# Mutating a nanobody against a YkuS family protein

Our target is a YkuS family protein from Negativicutes: MRLISVETGLNEVKAHLKNCGYEVVDMGQCFRPVEATVYTGERSGATYSARSAENTVLVNAAGLTPEQVATELADKI

Our starting nanobody, numbered sequentially along the chain, is: EVQLVESGGGLVQPGGSLTLSCAASGFTVSTFLMAWYRQAPGKKRELVAGVRRSGSTEYMDSVKGRFTISRDNAKNSVYLQMNSLRAEDTAVYYCAAMEYRGGIQIGAYWGQGTLVTVSS

A model of the two together, with the target as the first chain:
């Protein structure tokens, strides 16, 4: 089961990704390497640049439906 | 470039001790979450021990009291002291580093692994 970190407050995204078969955790420091992090910064106002492809996939959910987030994850991880 | 290089694995008898080392480059070990994982043949990779940026530590139940994770900032290294070794501790041990920014994991890095065999 693939592990995805999702920003607190993105409840519809979390629910949809769980239905797609992902394991989902809230953002927060844990020792489990995640394959992707889904964020928007709406709760904190923060924006993050995508990192190069060497490691964790970052998906900005701003302006995306949960289905579009899932599509982007499937294409990138 | 982030690199993690594990060393110290080998063959040891039950009840013995072994120290694993993880030398880091490309970052300062105190700024990431650092962990040891292990993977026995046919099993999933599992968390053994971790140390947070604060220095607080976490252990899987079966190794508590026997294993100690530590961090040496001067050598930019993380260690796993393994005491009272058992056959079930036989595995490839991996060093892992997790980069966080604002509560978001933005990177995860693995070493190549070092084999620990506990056998009579």
């Amino acid at each position: 089961m693939r592990l995805i970190s999702v920003e607190t407050g993105l409840n519809e995204v979390k629910a949809h990704l769980k239905n797609c078969g992902y394991e989902v955790v809230d953002m927060g420091q844990c020792f489990r390497p995640v394959e992707a992090t889904v964020y928007t910064g709406e709760r904190s106002g923060a924006t993050y640049s995508a990192r190069s492809a060497e490691n964790t996939v970052l998906v900005n959910a701003a302006g995306l439906t949960p289905e579009q987030v899932a599509t982007e994850l499937a294409d990138k991880i | 470039e982030v690199q993690l290089v594990e060393s110290g694995g080998g063959l040891v008898q039950p009840g013995g001790s072994l120290t694993l080392s993880c030398a880091a480059s490309g970052f300062t070990v105190s700024t990431f979450l650092m962990a040891w994982y292990r993977q026995a043949p046919g099993k999933k990779r599992e968390l053994v021990a971790g140390v947070r940026r604060s220095g607080s530590t976490e252990y899987m139940d079966s190794v508590k009291g026997r294993f100690t994770i530590s961090r040496d900032n001067a050598k930019n290294s993380v260690y796993l002291q393994m005491n009272s070794l058992r056959a079930e501790d036989t595995a490839v041990y991996y060093c892992a580093a997790m980069e966080y920014r604002g509560g978001i994991q933005i990177g995860a890095y693995w070493g190549q692994g070092t084999l620990v065999t506990v056998s009579s």

Every structure and binding outcome here is computed, not measured.

## Glutamate 58 to isoleucine, tyrosine 100 to valine

This design is predicted to bind less tightly than the running best, our starting nanobody. Glu58, in the CDR2 loop, originally rests against target Phe31, while Tyr100, in CDR3, hydrogen-bonds to the backbone of target Gly28 and Cys30. Valine's side chain cannot make those bonds, which may matter, but we get no reliable pose to check.

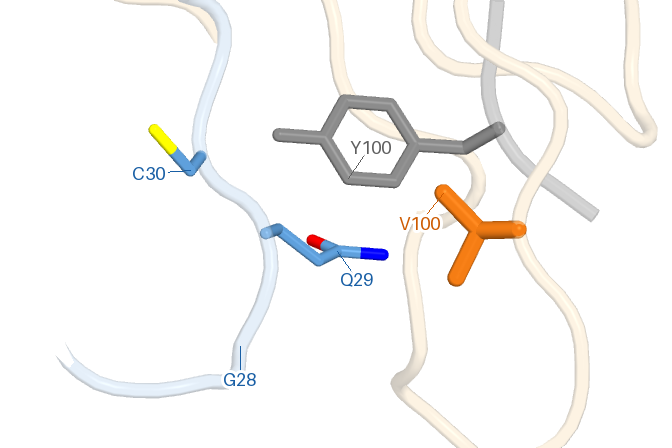
Tyrosine 100 to valine, old side chain gray and new orange, with target Gly28, Gln29 and Cys30 in blue. Dashes in these pictures mark polar contacts in a single prediction; the description keeps to bonds found in a majority of the models.

## Arginine 52 to lysine, arginine 53 to isoleucine

We can flag this CDR2 pair as probably indistinguishable from the running best in predicted binding. Lys52 keeps arginine's contact with target Phe31. Ile53 gives up a hydrogen bond to target Gln29, so that bond may be dispensable, or offset by shifts in CDR3. We keep neither mutation.

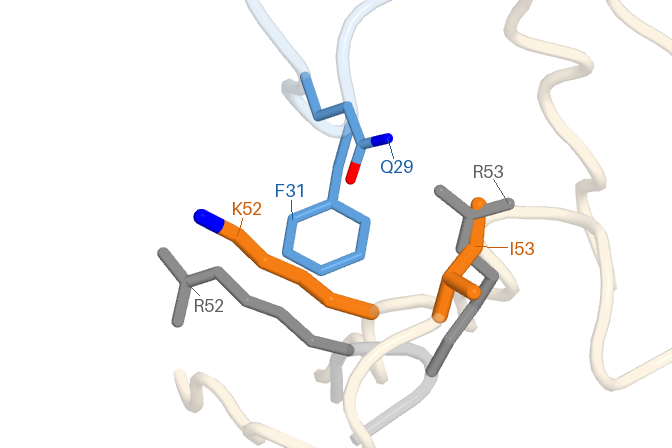
Arginine 52 to lysine and arginine 53 to isoleucine, beside target Gln29 and Phe31.

## Arginine 101 to tryptophan, isoleucine 106 to asparagine

From what the model says, these CDR3 mutations likely diminish binding. In the running best, Arg101 lies against target Tyr48, and Ile106 against target Leu58. Polar asparagine may suit that leucine poorly, though the new pose is too uncertain to tell.

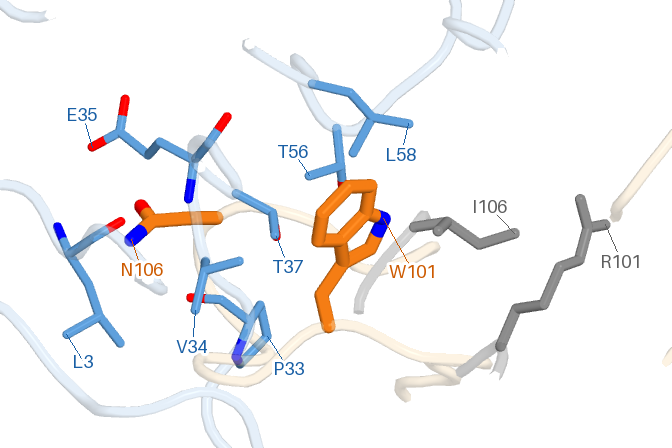
Arginine 101 to tryptophan and isoleucine 106 to asparagine, overlaid on the earlier pose near target Thr37, Thr56 and Leu58.

## Glycine 50 to arginine, tyrosine 100 to arginine

With these two arginines, predicted binding goes down. Gly50, in CDR2, only grazes target Phe31, and a long charged side chain might crowd it. We also lose the tyrosine ring that lies on target Gly28 and Gln29. No dependable pose emerges.

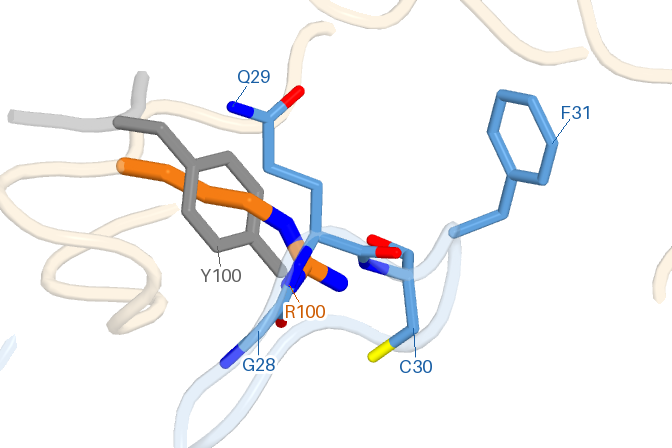
Tyrosine 100 to arginine, overlaid on the earlier pose near target Gly28 through Phe31.

## Leucine 33 to arginine, methionine 98 to glutamate

Here is the call for this pair: predicted binding is down. Leu33 in CDR1 and Met98 in CDR3 both touch target Phe31, and Met98 also meets target Pro33. The variant cannot be placed confidently, but burying charges against these nonpolar residues is plausibly costly.

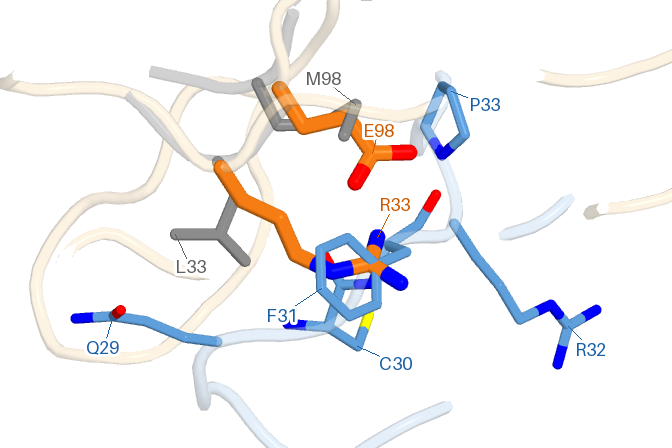
Leucine 33 to arginine and methionine 98 to glutamate, overlaid on the earlier pose near target Phe31 and Pro33.

## Arginine 52 to lysine, glycine 107 to asparagine

On this target, the prediction for these mutations is a probable improvement. Lys52 still leans on target Phe31. In CDR3, Gly107's backbone bond to target Thr56 gives way to a bond from Asn107 to the backbone of target Asn55. The nanobody's Gln105 and Ile106 now bond to that threonine, while its Arg53 loses its bond to target Gln29. The richer CDR3 network may explain the gain, and we carry both mutations forward.

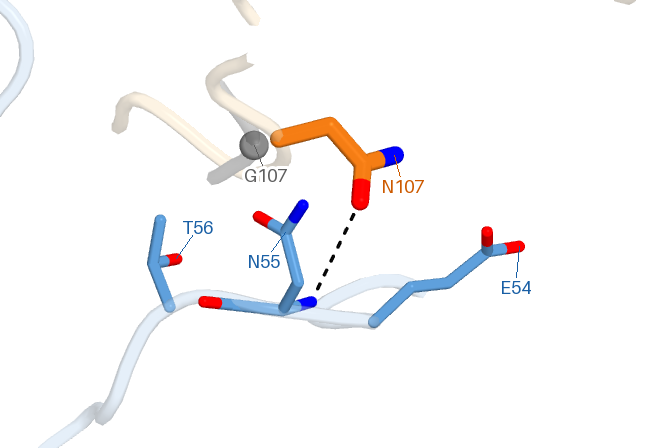
Glycine 107 to asparagine, beside target Glu54, Asn55 and Thr56.

## Glycine 50 to alanine, tyrosine 100 to aspartate

This design is predicted to bind far less tightly than the running best. We have no trustworthy pose, but short, charged aspartate seems a poor substitute for a ring reaching along target Gly28 to Cys30. Alanine near target Phe31 may contribute too.

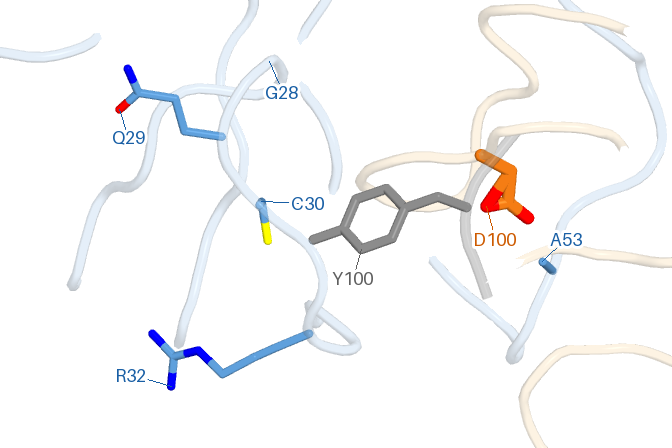
Tyrosine 100 to aspartate, near target Gly28, Gln29 and Cys30.

## Leucine 33 to isoleucine, asparagine 107 to glycine

The model flags this pair as probably looser than the running best. Glycine removes the side chain that bonds to target Asn55, and isoleucine branches closer to the backbone where leucine fits against target Gln29 through Phe31. The pose is unresolved, and either could be responsible.

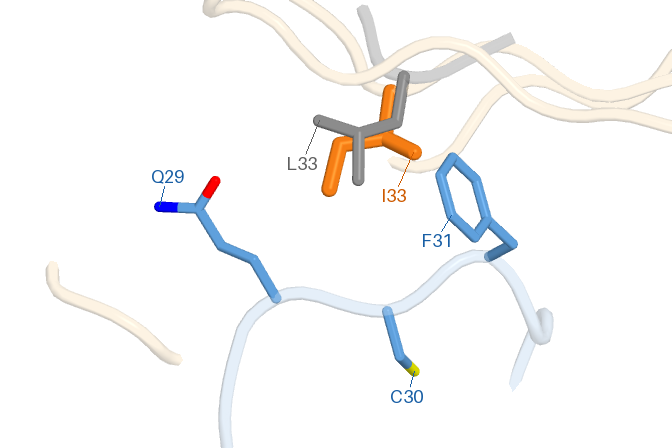
Leucine 33 to isoleucine, near target Gln29, Cys30 and Phe31.

## Leucine 33 to isoleucine, methionine 98 to leucine

By the model's account, these mutations likely diminish binding sharply. Both original residues touch target Phe31, and both replacements are hydrophobic, yet no convincing pose appears. We might infer that shape matters here as well as oiliness.

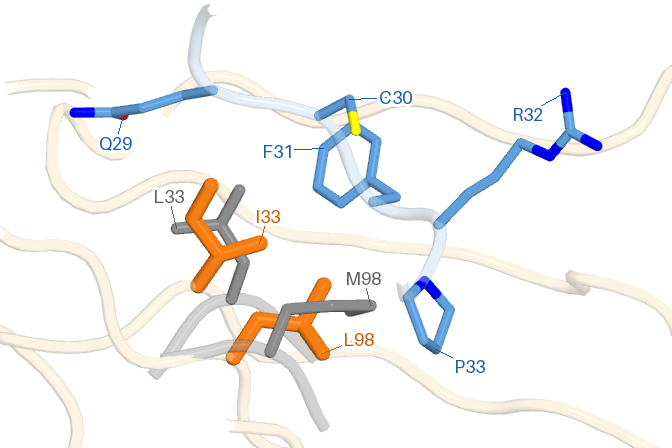
Leucine 33 to isoleucine and methionine 98 to leucine, near target Gln29 through Pro33.

## Glutamate 58 to lysine, alanine 96 to leucine

With this pair, predicted binding goes up. Lys58 reverses a charge but keeps the contact with target Phe31. At the base of CDR3, Leu96 settles against target Pro33, which alanine scarcely reaches, while the nanobody's Tyr37 and Met98 lose touch with that proline. Leucine may fill the space better, though we cannot separate its effect from lysine's. Both join the running best.

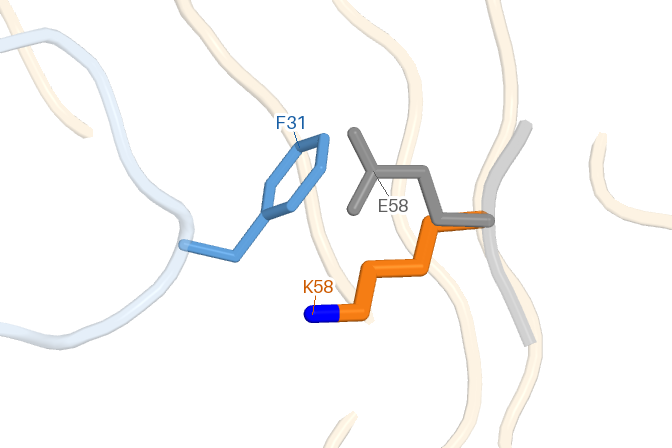
Glutamate 58 to lysine, beside target Phe31.

## Leucine 33 to isoleucine, asparagine 107 to glycine, revisited

Here is the call for this pair on the new running best: predicted binding is down. Ile33 keeps target Gln29 and Phe31 but loses target Cys30. Gly107 gives up asparagine's bonds to the backbone of target Glu54 and Asn55. Either loss could explain the drop.

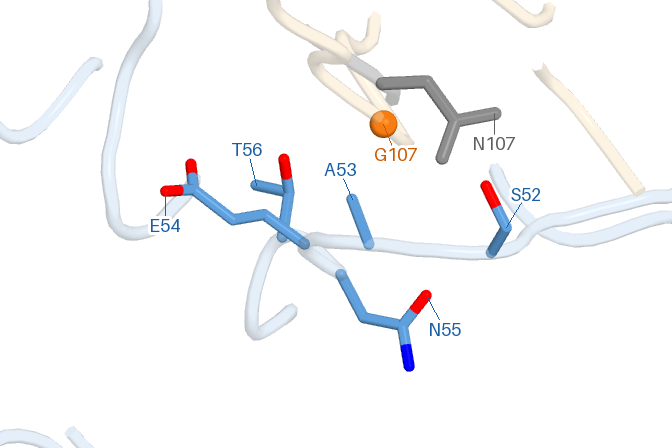
Asparagine 107 to glycine, beside target Ser52 through Thr56.

## Glycine 50 to serine, tyrosine 100 to asparagine

On this target, these mutations are a probable impairment, predicted to be large. Serine adds a polar group near target Phe31. Asparagine can hydrogen-bond, but may lack tyrosine's reach to the backbone of target Cys30. Without a credible pose, both explanations remain guesses.

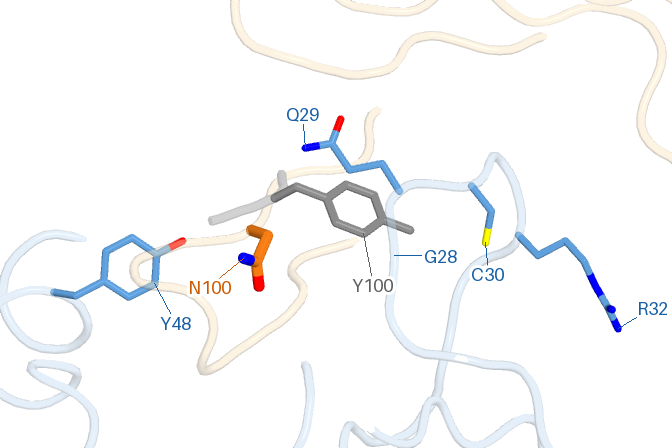
Tyrosine 100 to asparagine, overlaid on the earlier pose near target Gly28, Gln29 and Cys30.

## Arginine 101 to phenylalanine, glycine 103 to tyrosine

This CDR3 variant is predicted to bind less tightly than the running best. Phe101 retains the contact with target Tyr48. Tyr103 keeps glycine's backbone bond to target Gly28 and adds contact with target Met27. The nanobody's Gln105 loses its bond to target Thr56, but otherwise the contacts do little to explain the decline.

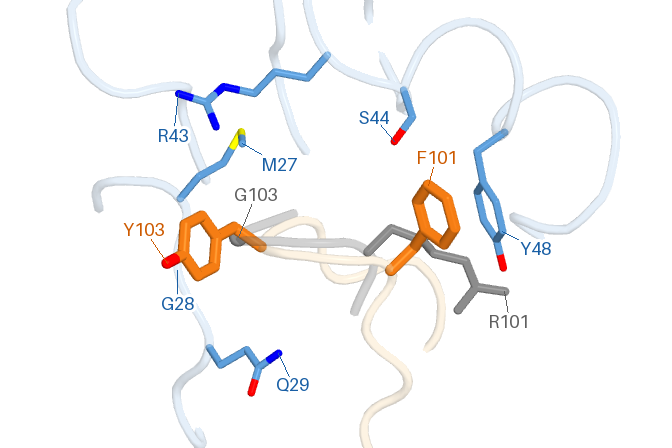
Arginine 101 to phenylalanine and glycine 103 to tyrosine, near target Met27, Gly28 and Tyr48.

## Glycine 102 to tyrosine, asparagine 107 to leucine

The prediction flags these CDR3 mutations as probably looser than the running best. Tyr102 loses glycine's backbone bond to target Gln29 and only brushes target Met27. Leu107 still touches target Asn55, but cannot supply asparagine's hydrogen bonds. The added bulk apparently fails to replace those polar contacts.

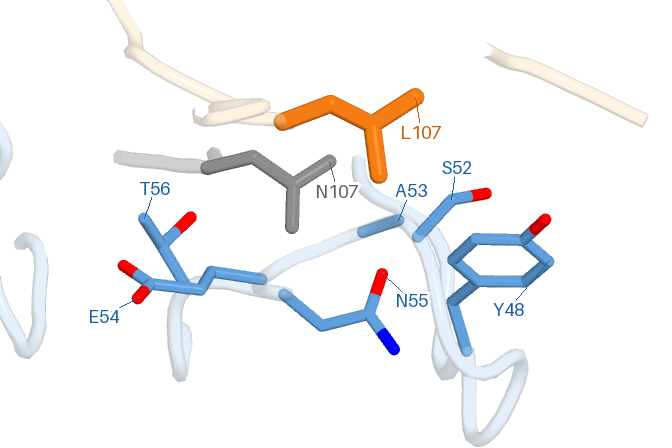
Asparagine 107 to leucine, near target Glu54, Asn55 and Thr56.

## Leucine 96 to methionine, alanine 108 to serine

From what the model says, this CDR3 pair likely diminishes binding greatly. Met96 loses leucine's contact with target Pro33, and Ser108 loses alanine's backbone bond to target Asn55. The nanobody's Asn107 also stops bonding to that asparagine, and its Met98 shifts from target Phe31 to Pro33, suggesting a wider disturbance of the loop.

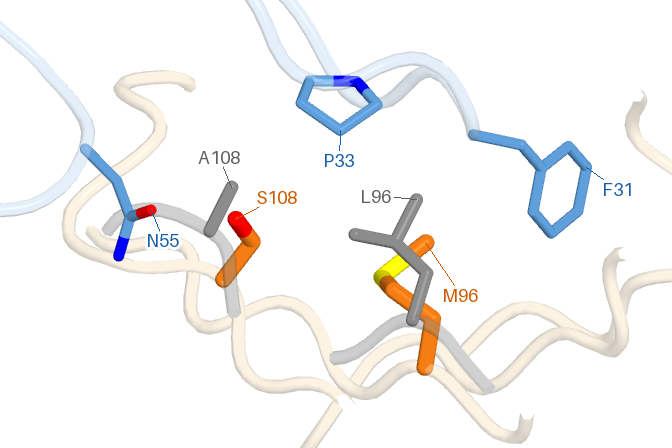
Leucine 96 to methionine and alanine 108 to serine, near target Phe31, Pro33 and Asn55.

## Isoleucine 104 to leucine, asparagine 107 to aspartate

With these CDR3 mutations, predicted binding stays about level. Leu104 adds target Glu7 and Tyr39 to its contacts. Asp107 keeps asparagine's bonds and adds bonds to target Thr56, but the nanobody's Gln105 and Ile106 lose theirs to that threonine. Gains and losses may cancel, and the running best stands.

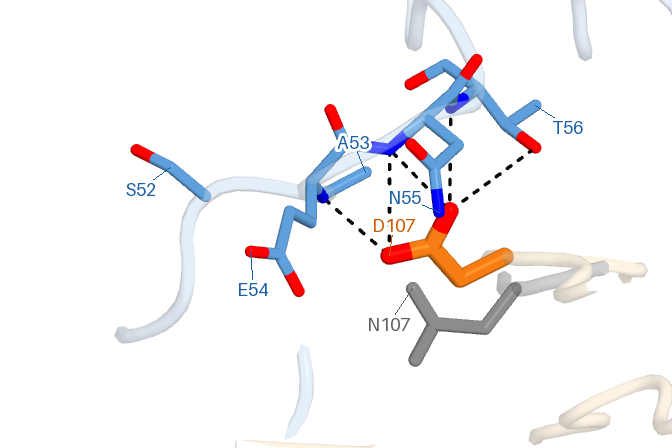
Asparagine 107 to aspartate, beside target Ser52 through Thr56.

## Glycine 50 to proline, arginine 101 to threonine

The call for this pair is that predicted binding is far down. Proline could distort the nanobody's backbone near target Phe31, and threonine may be too short to reach target Tyr48 as arginine does. No reliable pose supports either idea.

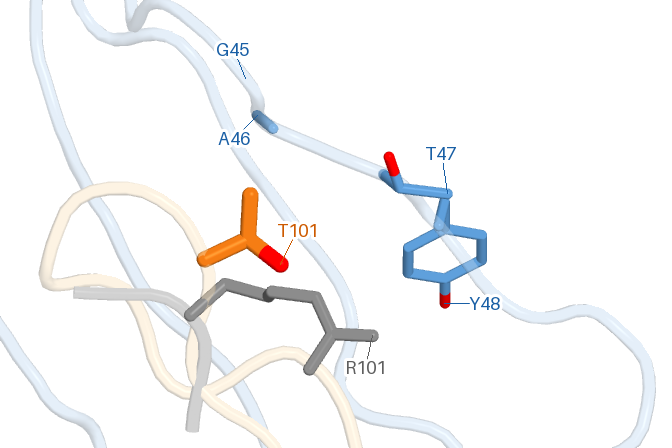
Arginine 101 to threonine, near target Gly45 through Tyr48.

## Glycine 103 to alanine, isoleucine 106 to threonine

On this target, the model rates these CDR3 mutations a probable improvement. Ala103 keeps the backbone bond to target Gly28 and sets a methyl group against target Met27. Thr106 trades contact with target Tyr48 for target Glu54, and pairs backbone to backbone with target Asn55 and Thr56. Modest side chains may let the loop sit closer. We keep both.

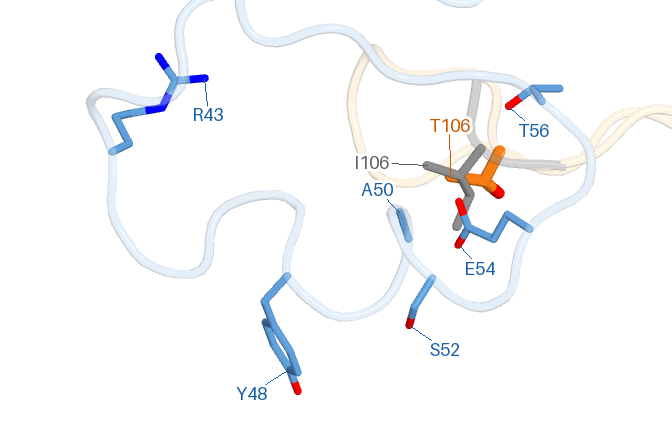
Isoleucine 106 to threonine, near target Tyr48, Glu54 and Thr56.

## What this target wants

That last design is our overall best, carrying Lys52, Lys58, Leu96, Ala103, Thr106 and Asn107: EVQLVESGGGLVQPGGSLTLSCAASGFTVSTFLMAWYRQAPGKKRELVAGVKRSGSTKYMDSVKGRFTISRDNAKNSVYLQMNSLRAEDTAVYYCLAMEYRGAIQTNAYWGQGTLVTVSS

It is predicted to bind far better than the start, with moderate confidence in the modelled interface.

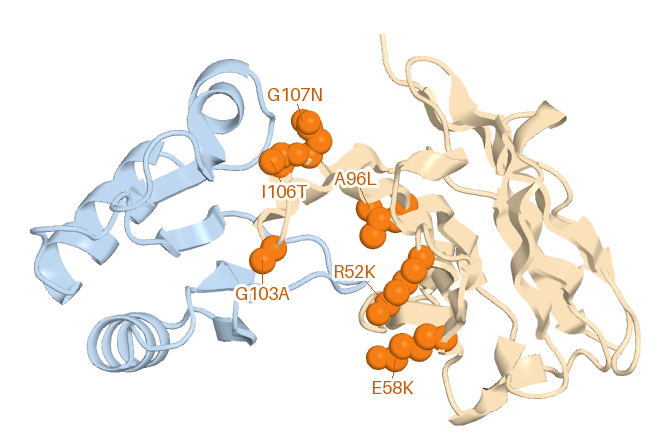
The final complex, target pale blue and nanobody pale orange, with mutated side chains as orange spheres.

So what do the predictions favor? First, they favor a snug surround for target Phe31: the nanobody's hydrophobic Leu33, Ala35, Leu47 and Met98, plus the long chains of Lys52 and Lys58, with Tyr37 bonding to the target's backbone. Next door, the nanobody's Leu96 and Trp110 cover target Pro33.

Second, they favor a CDR3 that hydrogen-bonds to the target's loop backbones. That means aromatic Tyr100, small Ala103, polar Gln105 and Thr106, and asparagine, or perhaps aspartate, at 107, with Gly102 and Ala108 offering their own backbones to the target.

Finally, they disfavor designs that replace the nanobody's Leu33, Met98, Tyr100 or Arg101, enlarge its Gly50, or remove the polar side chain at 107. Every design changes two residues at once, so treat each single-position preference as an inference.